# Designing a minibinder against a PhiE125 gp8 family phage protein

How can a small helical protein grip a surface made mostly of loops? The site considered here, on a PhiE125 gp8 family phage protein from Hyphomicrobiales, offered tryptophan, phenylalanine and proline rings interspersed with charged side chains and backbone polar groups. Covering such a surface means shielding the rings from water without stranding the polar groups.

Target sequence: MSGVLSAELVERSFAFVRPAIEAVFETGITGRRHLAIVVTAVEAITGWRRTSGAAFEDSCYLVTSLGDLSVSPWPNMEIALKKAEISARTGVPTGQLPPSYILEGDTVFHGSAVLGGIVVACAGLDPRHDEMFSWWIASAVSAQAQIDFTVALEAKPAASFWNTRG

Starting binder, 68 residues: DYVYSSSDLEMMEQAAESVDTSEPDGKIVRSAYDKARAVFEDGGASQEERKAVQKDFFAAFQEYLRKR

Structure prediction before any mutation:
């Protein structure tokens, strides 16, 4: 049995949001037109274990980008992955982390969102714009997952939201 | 067509404040930030000068992150 929140669902949800993000780029308000994007889940909710031996990226539903990251001197994909890893570990958006949640080696920037166990992190713009787009994507994923979950429950009472991780 | 902004300096500052300066790679990041801040605060600095110090910072920070 697999849960409704899958990589396929996340890709569809991101595709829904992408034109809106690109429209904001066209206004010029962000100054830049590139964005690294990571979607994953809170570890405590999905049963994913940090000690599984898998790279963090392998636990993600989506690792992608908009625009050309290579024009940026920032290592934006690495930064987005670090933001996502922190939020997956803590359940807290990186812009809202209390000091007690920060571990040695963490580099904490604004730019992630956490919604109902869904984690999104972005990097490539002002960290506060990164955070805004993270919330937009998280909202789209949450909405689509809830809609699909309602349909799944009507078909099978034992349907699940999350995939079982072990 | 990368656009340099005050948020780049803010982000470099956050990174520099968060690194472990008891380690050599963390010290390198902090030193690169200090140099970048000096250039950004110089009202006569060119875009090329800002790009150069920012690029040096990114190289240091990317290496620091890679080891973590």
């Amino acid at each position: 049995m697999s849960g409704v929140l899958s990589a396929e669902l996340v890709e569809r949800s991101f595709a829904f949001v992408r034109p809106a993000i690109e429209a904001v780029f066209e206004t010029g308000i962000t100054g830049r037109r590139h964005l690294a994007i990571v979607v994953t889940a809170v570890e405590a909710i999905t049963g994913w274990r940090r000690t599984s031996g898998a790279a963090f990226e392998d636990s993600c539903y989506l690792v992608t980008s908009l625009g050309d990251l290579s024009v940026s001197p920032w290592p934006n994909m690495e930064i987005a992955l670090k933001k996502a890893e922190i939020s997956a570990r803590t359940g807290v958006p990186t812009g809202q982390l209390p000091p007690s949640y920060i571990l040695e080696g963490d580099t904490v920037f604004h730019g992630s969102a956490v919604l109902g166990g869904i984690v999104v992190a972005c990097a490539g713009l002002d960290p506060r714009h990164d955070e805004m787009f993270s919330w937009w994507i998280a909202s789209a994923v949450s909405a689509q997952a809830q809609i699909d979950f309602t349909v799944a429950l009507e078909a099978k009472p034992a349907a699940s939201f999350w995939n079982t991780r072990g | 067509d990368y656009v340099y902004s005050s948020s780049d300096l803010e982000m470099m500052e956050q990174a520099a404040e968060s690194v472990d300066t008891s380690e050599p790679d963390g010290k390198i990041v902090r030193s690169a930030y200090d140099k970048a801040r000096a250039v950004f605060e110089d009202g006569g600095a060119s875009q090329e000068e800002r790009k150069a110090v920012q690029k040096d910072f990114f190289a240091a920070f990317q290496e620091y992150l890679r080891k973590r």

All structures and effects on binding described here were computational predictions, and none was measured.

In the starting model, the binder's N-terminal loop lay against target G31, R32, S72 and P73. On helix 1, binder D8 formed a salt bridge with target R32 and a hydrogen bond with target W74, while binder M11 rested on target W74, F109 and P127. Helix 3 covered target P73, W74 and P75. Each variant carried mutations in the binder and was compared with the current lead, initially the starting design.

## 1. Y2N/L65F

Y2N/L65F, when placed in the current lead, left predicted binding about where it was. Binder Y2 had hydrogen-bonded to target R32 and lain against R32, S72 and P73; the smaller asparagine found no lasting partner. Binder S5 also lost its hydrogen bond to that arginine. On helix 3, phenylalanine at 65 touched target E78, I79 and T107 as well as K82, which leucine had already reached. Gain and loss may have cancelled, or neither mattered much. The starting design remained the lead.

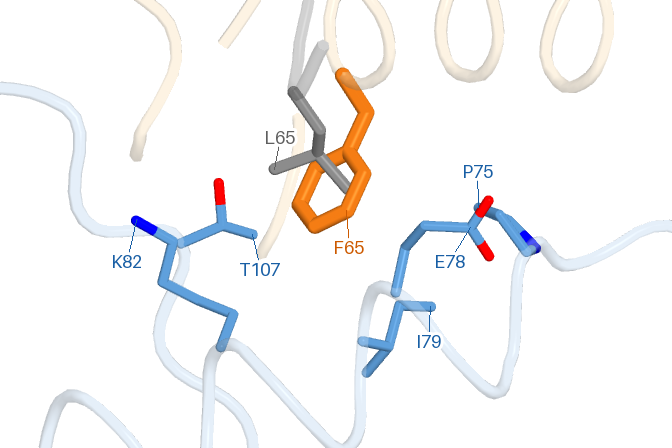
L65F is shown with target P75, E78, I79, K82 and T107, with the old side chain gray, the new one orange and target residues blue. Throughout, dashed lines are the polar contacts of just the one model drawn; only those that persist from model to model count as bonds in the text.

## 2. Y2Q/D8E/E10Q/R68M

With Y2Q/D8E/E10Q/R68M, the computed affinity stayed roughly the same. Binder Q2 lost the tyrosine's contacts, and neutral Q10 gave up a salt bridge to target R128. The longer E8 kept both polar links to target R32 and W74 and added packing on the tryptophan, while binder M68 settled against target K82 and G105. Neither the tyrosine nor the R128 salt bridge seemed indispensable, although the new contacts could have masked their loss. Nothing was carried forward.

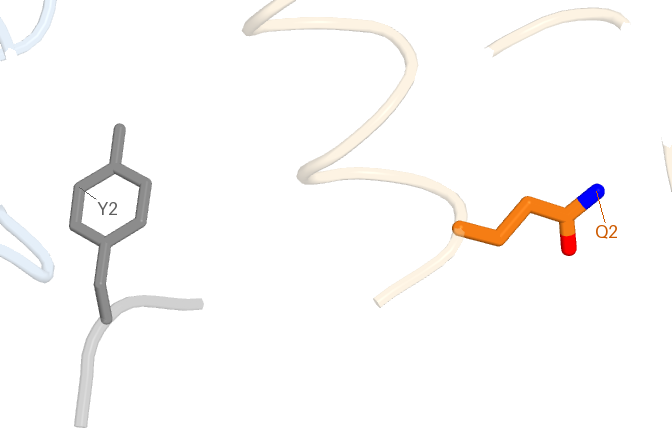
Y2Q is shown with the old binder laid onto the new pose, and no target residue is close enough to be drawn.

## 3. M12E/F58W

For the M12E/F58W variant, the modelled interface bound about as well as before. Binder M12 had touched target W74, whereas glutamate made no steady contact. Tryptophan at binder position 58 covered the same target P73, W74 and P75 as phenylalanine, so the larger ring recruited no new partner. Binder Y2 and S5 also lost their hydrogen bonds to target R32. The lead was unchanged.

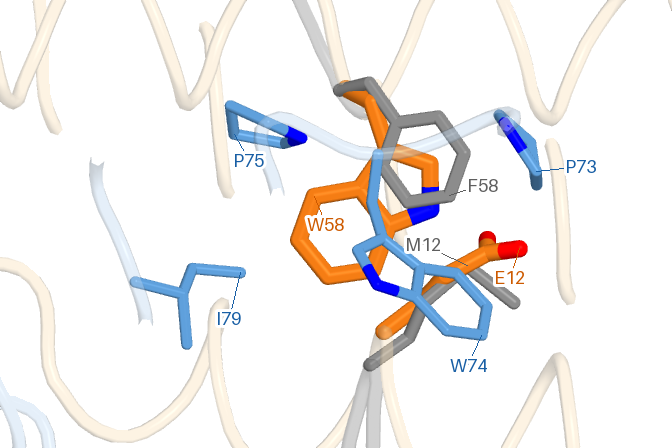
F58W and M12E are shown with target P73, W74, P75 and I79.

## 4. S7N/M12L

The thing to know about S7N/M12L was that it left the predicted interaction essentially alone. In the lead, binder S7 touched target D126 and binder M12 touched target W74. Both replacements broadly preserved the original chemistry, one polar and one hydrophobic. However, the variant could not be placed reliably on the target, so its contacts could not explain the tie. It was not adopted.

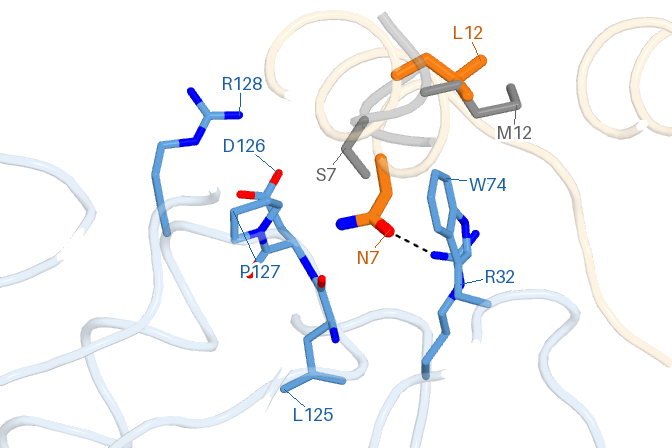
S7N and M12L are shown with target R32, W74, L125, D126, P127 and R128.

## 5. Y2E/M11E

Y2E/M11E likely made the binder looser than the current lead, according to the prediction. No dependable pose emerged. Binder Y2 had already been replaced without an evident penalty, which cast suspicion on position 11. There, methionine had lain among target W74, F109 and P127, and a carboxylate would plausibly pay heavily to shed its water between those rings. The two mutations were not separated, and the lead stood.

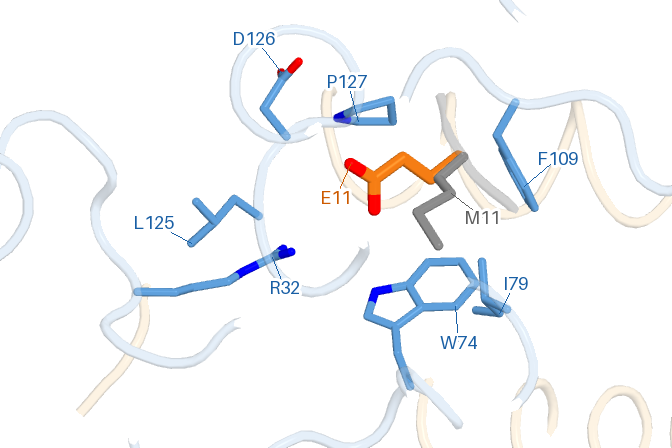
M11E is shown with target R32, W74, I79, F109, L125, D126 and P127.

## 6. Y2A/F57L/F61I/L65A

Introducing Y2A/F57L/F61I/L65A shifted predicted binding unfavorably. Every mutation shrank a contacting side chain. Besides Y2, the binder lost the F57 ring from target W74, the F61 ring from target I79, T107 and F109, and the leucine that met target K82. The variant's placement was uncertain. Removing so much nonpolar surface may have thinned the interface or disturbed the binder's own core, and the variant was dropped.

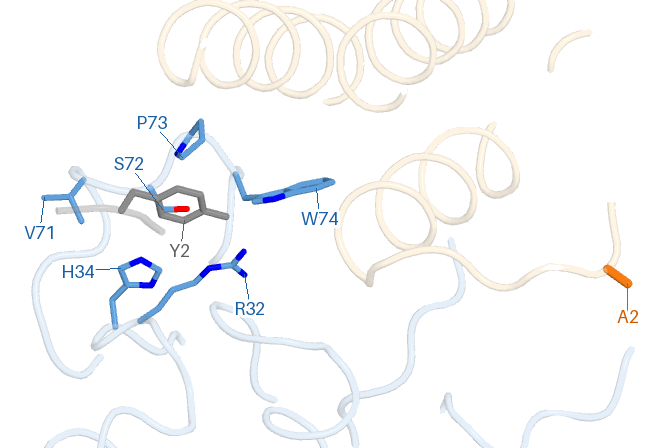
Y2A is shown with target R32, H34, V71, S72, P73 and W74, with the variant laid onto the earlier design's pose.

## 7. Q14K/L65K

With Q14K/L65K, the predicted affinity rose. Binder K14 lay against target F109, as glutamine had. Binder K65 exchanged leucine's contact with target K82 for a hydrogen bond to the backbone of target G105. Lysine can serve both roles, because its methylene chain packs on rings and its amino group donates hydrogen bonds.

Elsewhere, binder Y4 reached target P73 and binder S18 hydrogen-bonded to target T107, although binder F61 eased away from T107 and binder E10 approached the like-charged target D126. The benefit may have come from this broader adjustment. Both lysines were carried into the new lead.

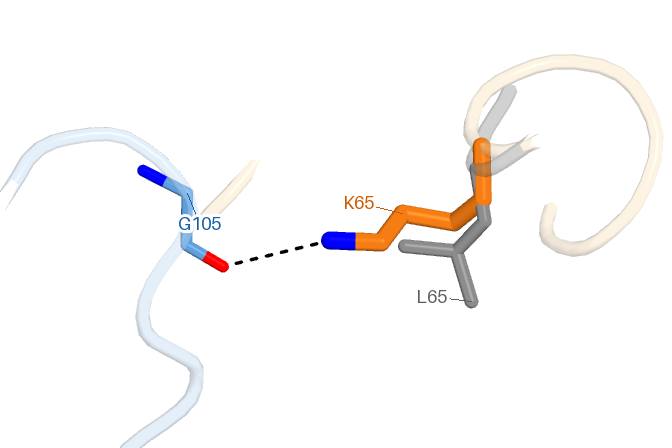
L65K is shown with target G105, with the old binder laid onto the new pose.

## 8. M11A/S18D

For M11A/S18D, the interface was predicted to bind far worse. Alanine was too short to fill the space that binder M11 occupied among target W74, F109 and P127. Aspartate placed a charge where binder S18 had hydrogen-bonded to target T107, and it could not act as a donor as serine can. Either change might have been responsible, and no trustworthy pose was available to decide. Both were discarded.

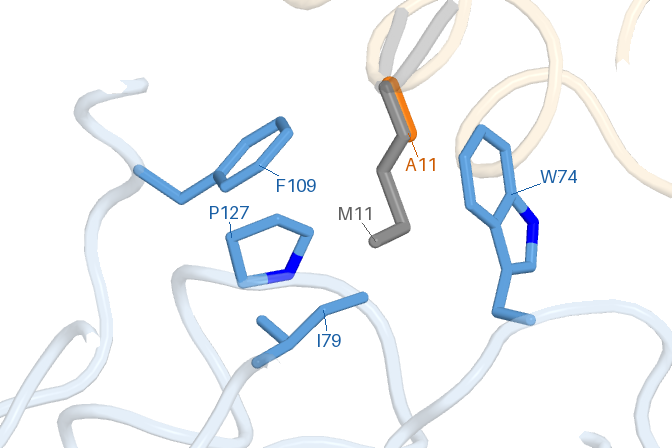
M11A is shown with target W74, I79, F109 and P127.

## 9. Y4L/M11F

Y4L/M11F greatly weakened the computed interaction. The bound arrangement was again unresolved. Leucine removed the binder Y4 ring from target P73, and aromatic rings are good partners for proline. Phenylalanine at binder position 11 was hydrophobic, but perhaps too broad and rigid for the space beside target W74 and F109. Shape may therefore have mattered as well as hydrophobicity. The lead was retained.

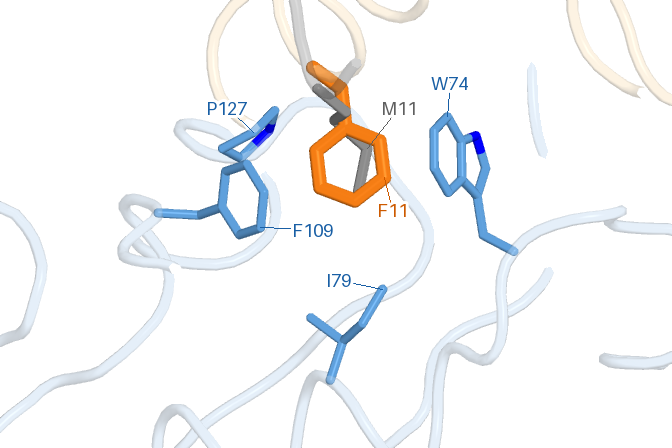
M11F is shown with target W74, I79, F109 and P127.

## 10. Y2K/S5A/Q54S/F61L

Y2K/S5A/Q54S/F61L was predicted to make a far looser binder. Lysine put a positive charge where binder Y2 had met target R32, H34, S72 and P73, and alanine removed the binder S5 hydroxyl that bonded to R32. Binder Q54 had only grazed target P73 and W74, and binder F61 had only grazed target T107. Repulsion from the arginine was a plausible cause, but with four mutations and no reliable pose it remained a conjecture. None was kept.

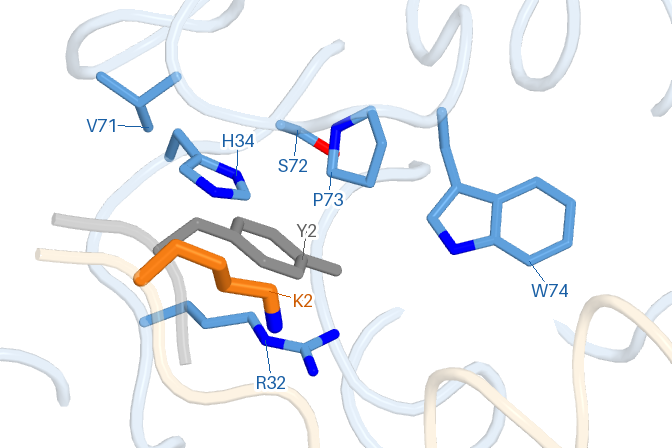
Y2K is shown with target R32, H34, V71, S72, P73 and W74, with the variant laid onto the earlier design's pose.

## 11. M11Q/A15L/Q54I/F58L

M11Q/A15L/Q54I/F58L, when placed in the current lead, shifted predicted binding very favorably. Binder Q11 kept methionine's contacts with target W74, F109 and P127. Glutamine is similarly long and flexible, and it is uncharged, which may explain why it fitted where glutamate, alanine and phenylalanine had appeared in poorer variants.

Binder A15 had scarcely reached target T107, but leucine spanned W74, T107 and F109. Binder I54 turned a glancing contact with target P73 and W74 into proper packing, and the smaller L58 still met W74. Binder K51 and K55 came to rest on target P73, with K51 also hydrogen-bonding to the backbone of target V71.

Binder Y2 and S5 lost their hydrogen bonds to target R32, so closer nonpolar packing around target W74 apparently outweighed them. No single mutation could be credited, and all four entered the lead.

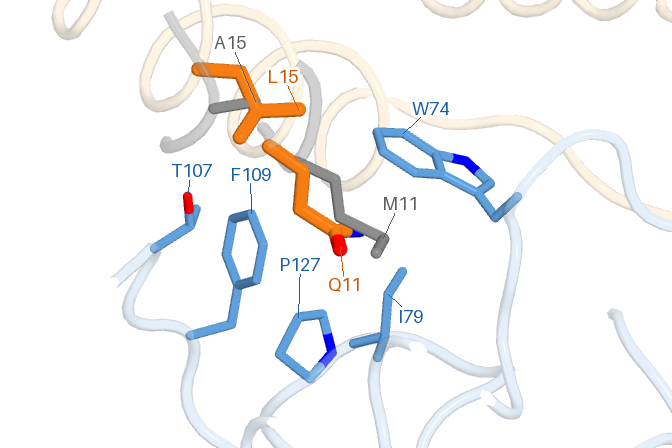
M11Q and A15L are shown with target W74, I79, T107, F109 and P127.

## 12. D8E/I54Q

With D8E/I54Q, the modelled affinity fell sharply. The variant had no convincing pose. Glutamine undid the isoleucine that had packed on target P73 and W74, and glutamate lengthened the binder acid linking target R32 and W74. Since D8E had preserved those links in variant 2, the loss of isoleucine was the likelier cause, though the remodelled interface might have had less room for glutamate. The lead kept D8 and I54.

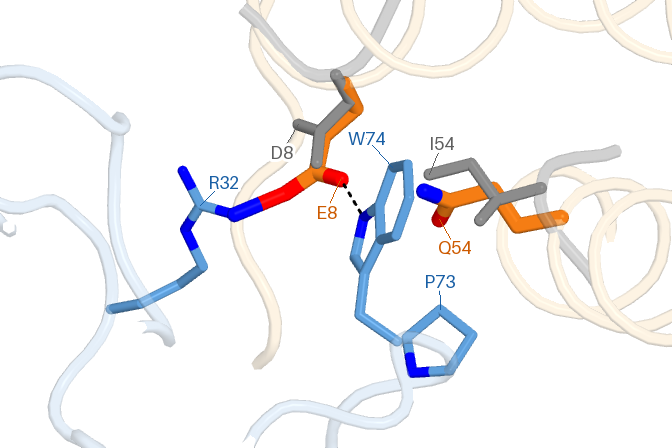
D8E and I54Q are shown with target R32, P73 and W74.

## 13. Y2E/Y4W

For the Y2E/Y4W variant, the interface was computed to bind far better. Binder Y4 had touched only target P73, whereas tryptophan extended across R32, S72 and P73. A broad indole suits both a proline ring and the flat guanidinium of arginine. Binder E2 still touched target R32 and V71 but gave up tyrosine's contacts with H34 and S72. Its charge may have complemented the arginine, although no salt bridge formed.

Y2E had also appeared in variant 5, so its presence here strengthened the suspicion against M11E. Both mutations joined the lead.

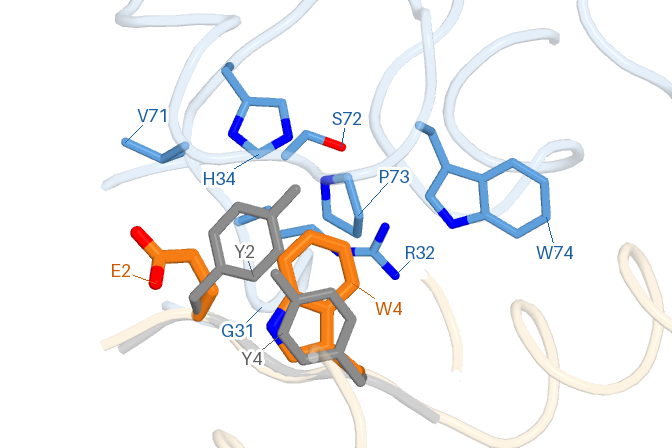
Y4W and Y2E are shown with target G31, R32, H34, V71, S72, P73 and W74.

## 14. E2D/K55M

E2D/K55M left the predicted interaction much as it was. The shorter acid at binder position 2 still touched target R32 but no longer reached V71. Methionine at binder position 55 packed on target P73, which lysine had merely brushed. These peripheral changes were probably minor or offsetting, and the lead stayed.

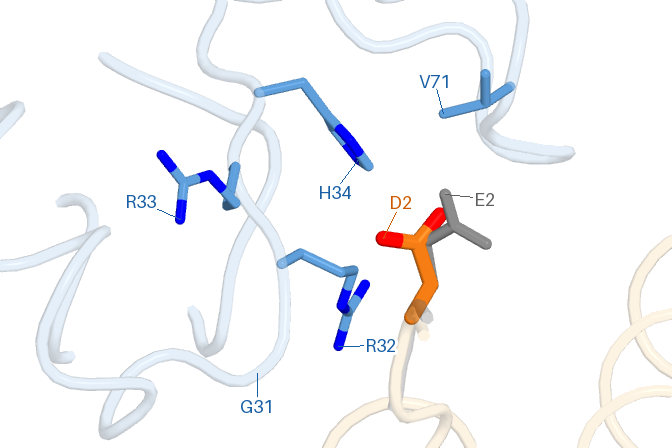
E2D is shown with target G31, R32, R33, H34 and V71.

## 15. W4Y/I54F

W4Y/I54F likely loosened the binder relative to the lead, by the computed estimate. Tyrosine at binder position 4 retained target P73 but lost R32 and S72. Binder F54 met the same target P73 and W74 as isoleucine. Binder E2 gained a salt bridge to target R32 and a hydrogen bond to H34, while binder V3 and K14 lost hydrogen bonds to the backbone of target G31 and V108, respectively.

The new salt bridge thus did not rescue the variant. The result supported a role for W4, although I54F could have contributed. Neither mutation was adopted.

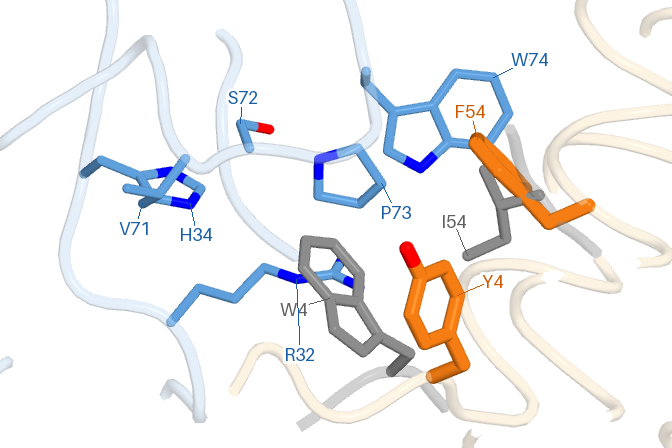
W4Y and I54F are shown with target R32, H34, V71, S72, P73 and W74.

## 16. A16L/R30K/A52Q/K67S

Placing A16L/R30K/A52Q/K67S in the lead left predicted binding about level. None of these binder positions made lasting contact with the target before or after mutation, which fitted the neutral result. Binder K14 lost its hydrogen bond to the backbone of target V108 without an evident cost. The lead was not replaced.

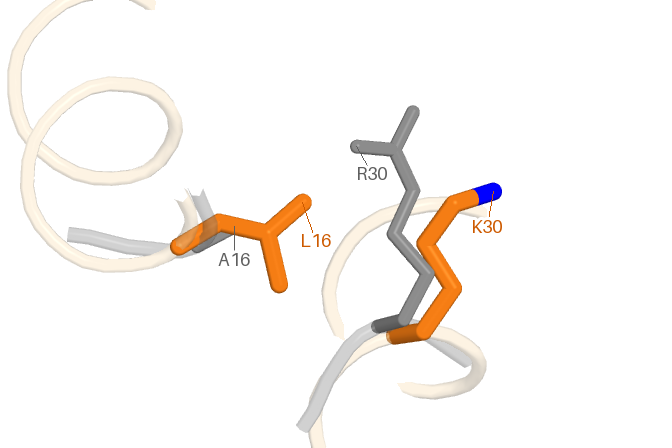
A16L and R30K are shown, with no target residue close enough to be drawn.

## What this target wanted from a binder

The best design was variant 13, which carried Y2E/Y4W/M11Q/Q14K/A15L/Q54I/F58L/L65K. It was predicted to bind far better than the start, and its interface was modelled with confidence.

Final sequence: DEVWSSSDLEQMEKLAESVDTSEPDGKIVRSAYDKARAVFEDGGASQEERKAVIKDFLAAFQEYKRKR

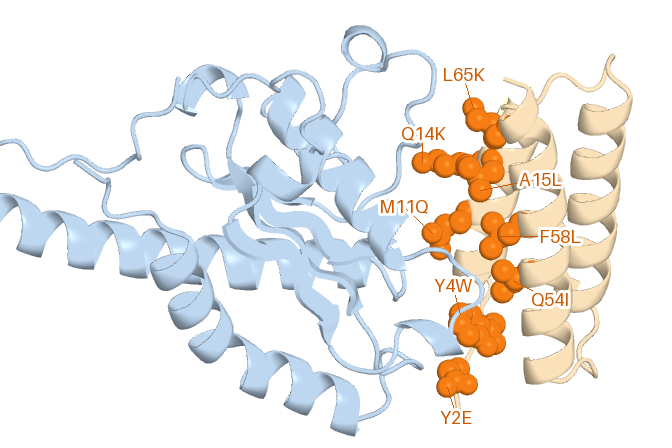
The whole final complex is shown with the target pale blue, the binder pale orange and the side chains that differ from the start as orange spheres.

The predictions favored close coverage of target P73, W74 and F109. On the binder, this meant aliphatic side chains at 15, 54 and 58, a flexible, uncharged residue at 11, and a lysine at 14 lying on target F109. At target R32, they favored a broad aromatic ring from binder position 4, with an acid at position 8 bridging to target W74. Backbone hydrogen bonds from binder V3 to target G31, and from the binder K51 side chain to target V71, completed the grip. Binder position 2 accepted either acid, while K65 made no steady contact in the final model.

The predictions disfavored variants with an acidic, tiny or aromatic residue at binder position 11, a smaller side chain in place of the ring at 4, a return to glutamine at 54, a lysine at 2, or wholesale trimming of helix 3. Because the mutations came in groups, these preferences remained inferences about each position.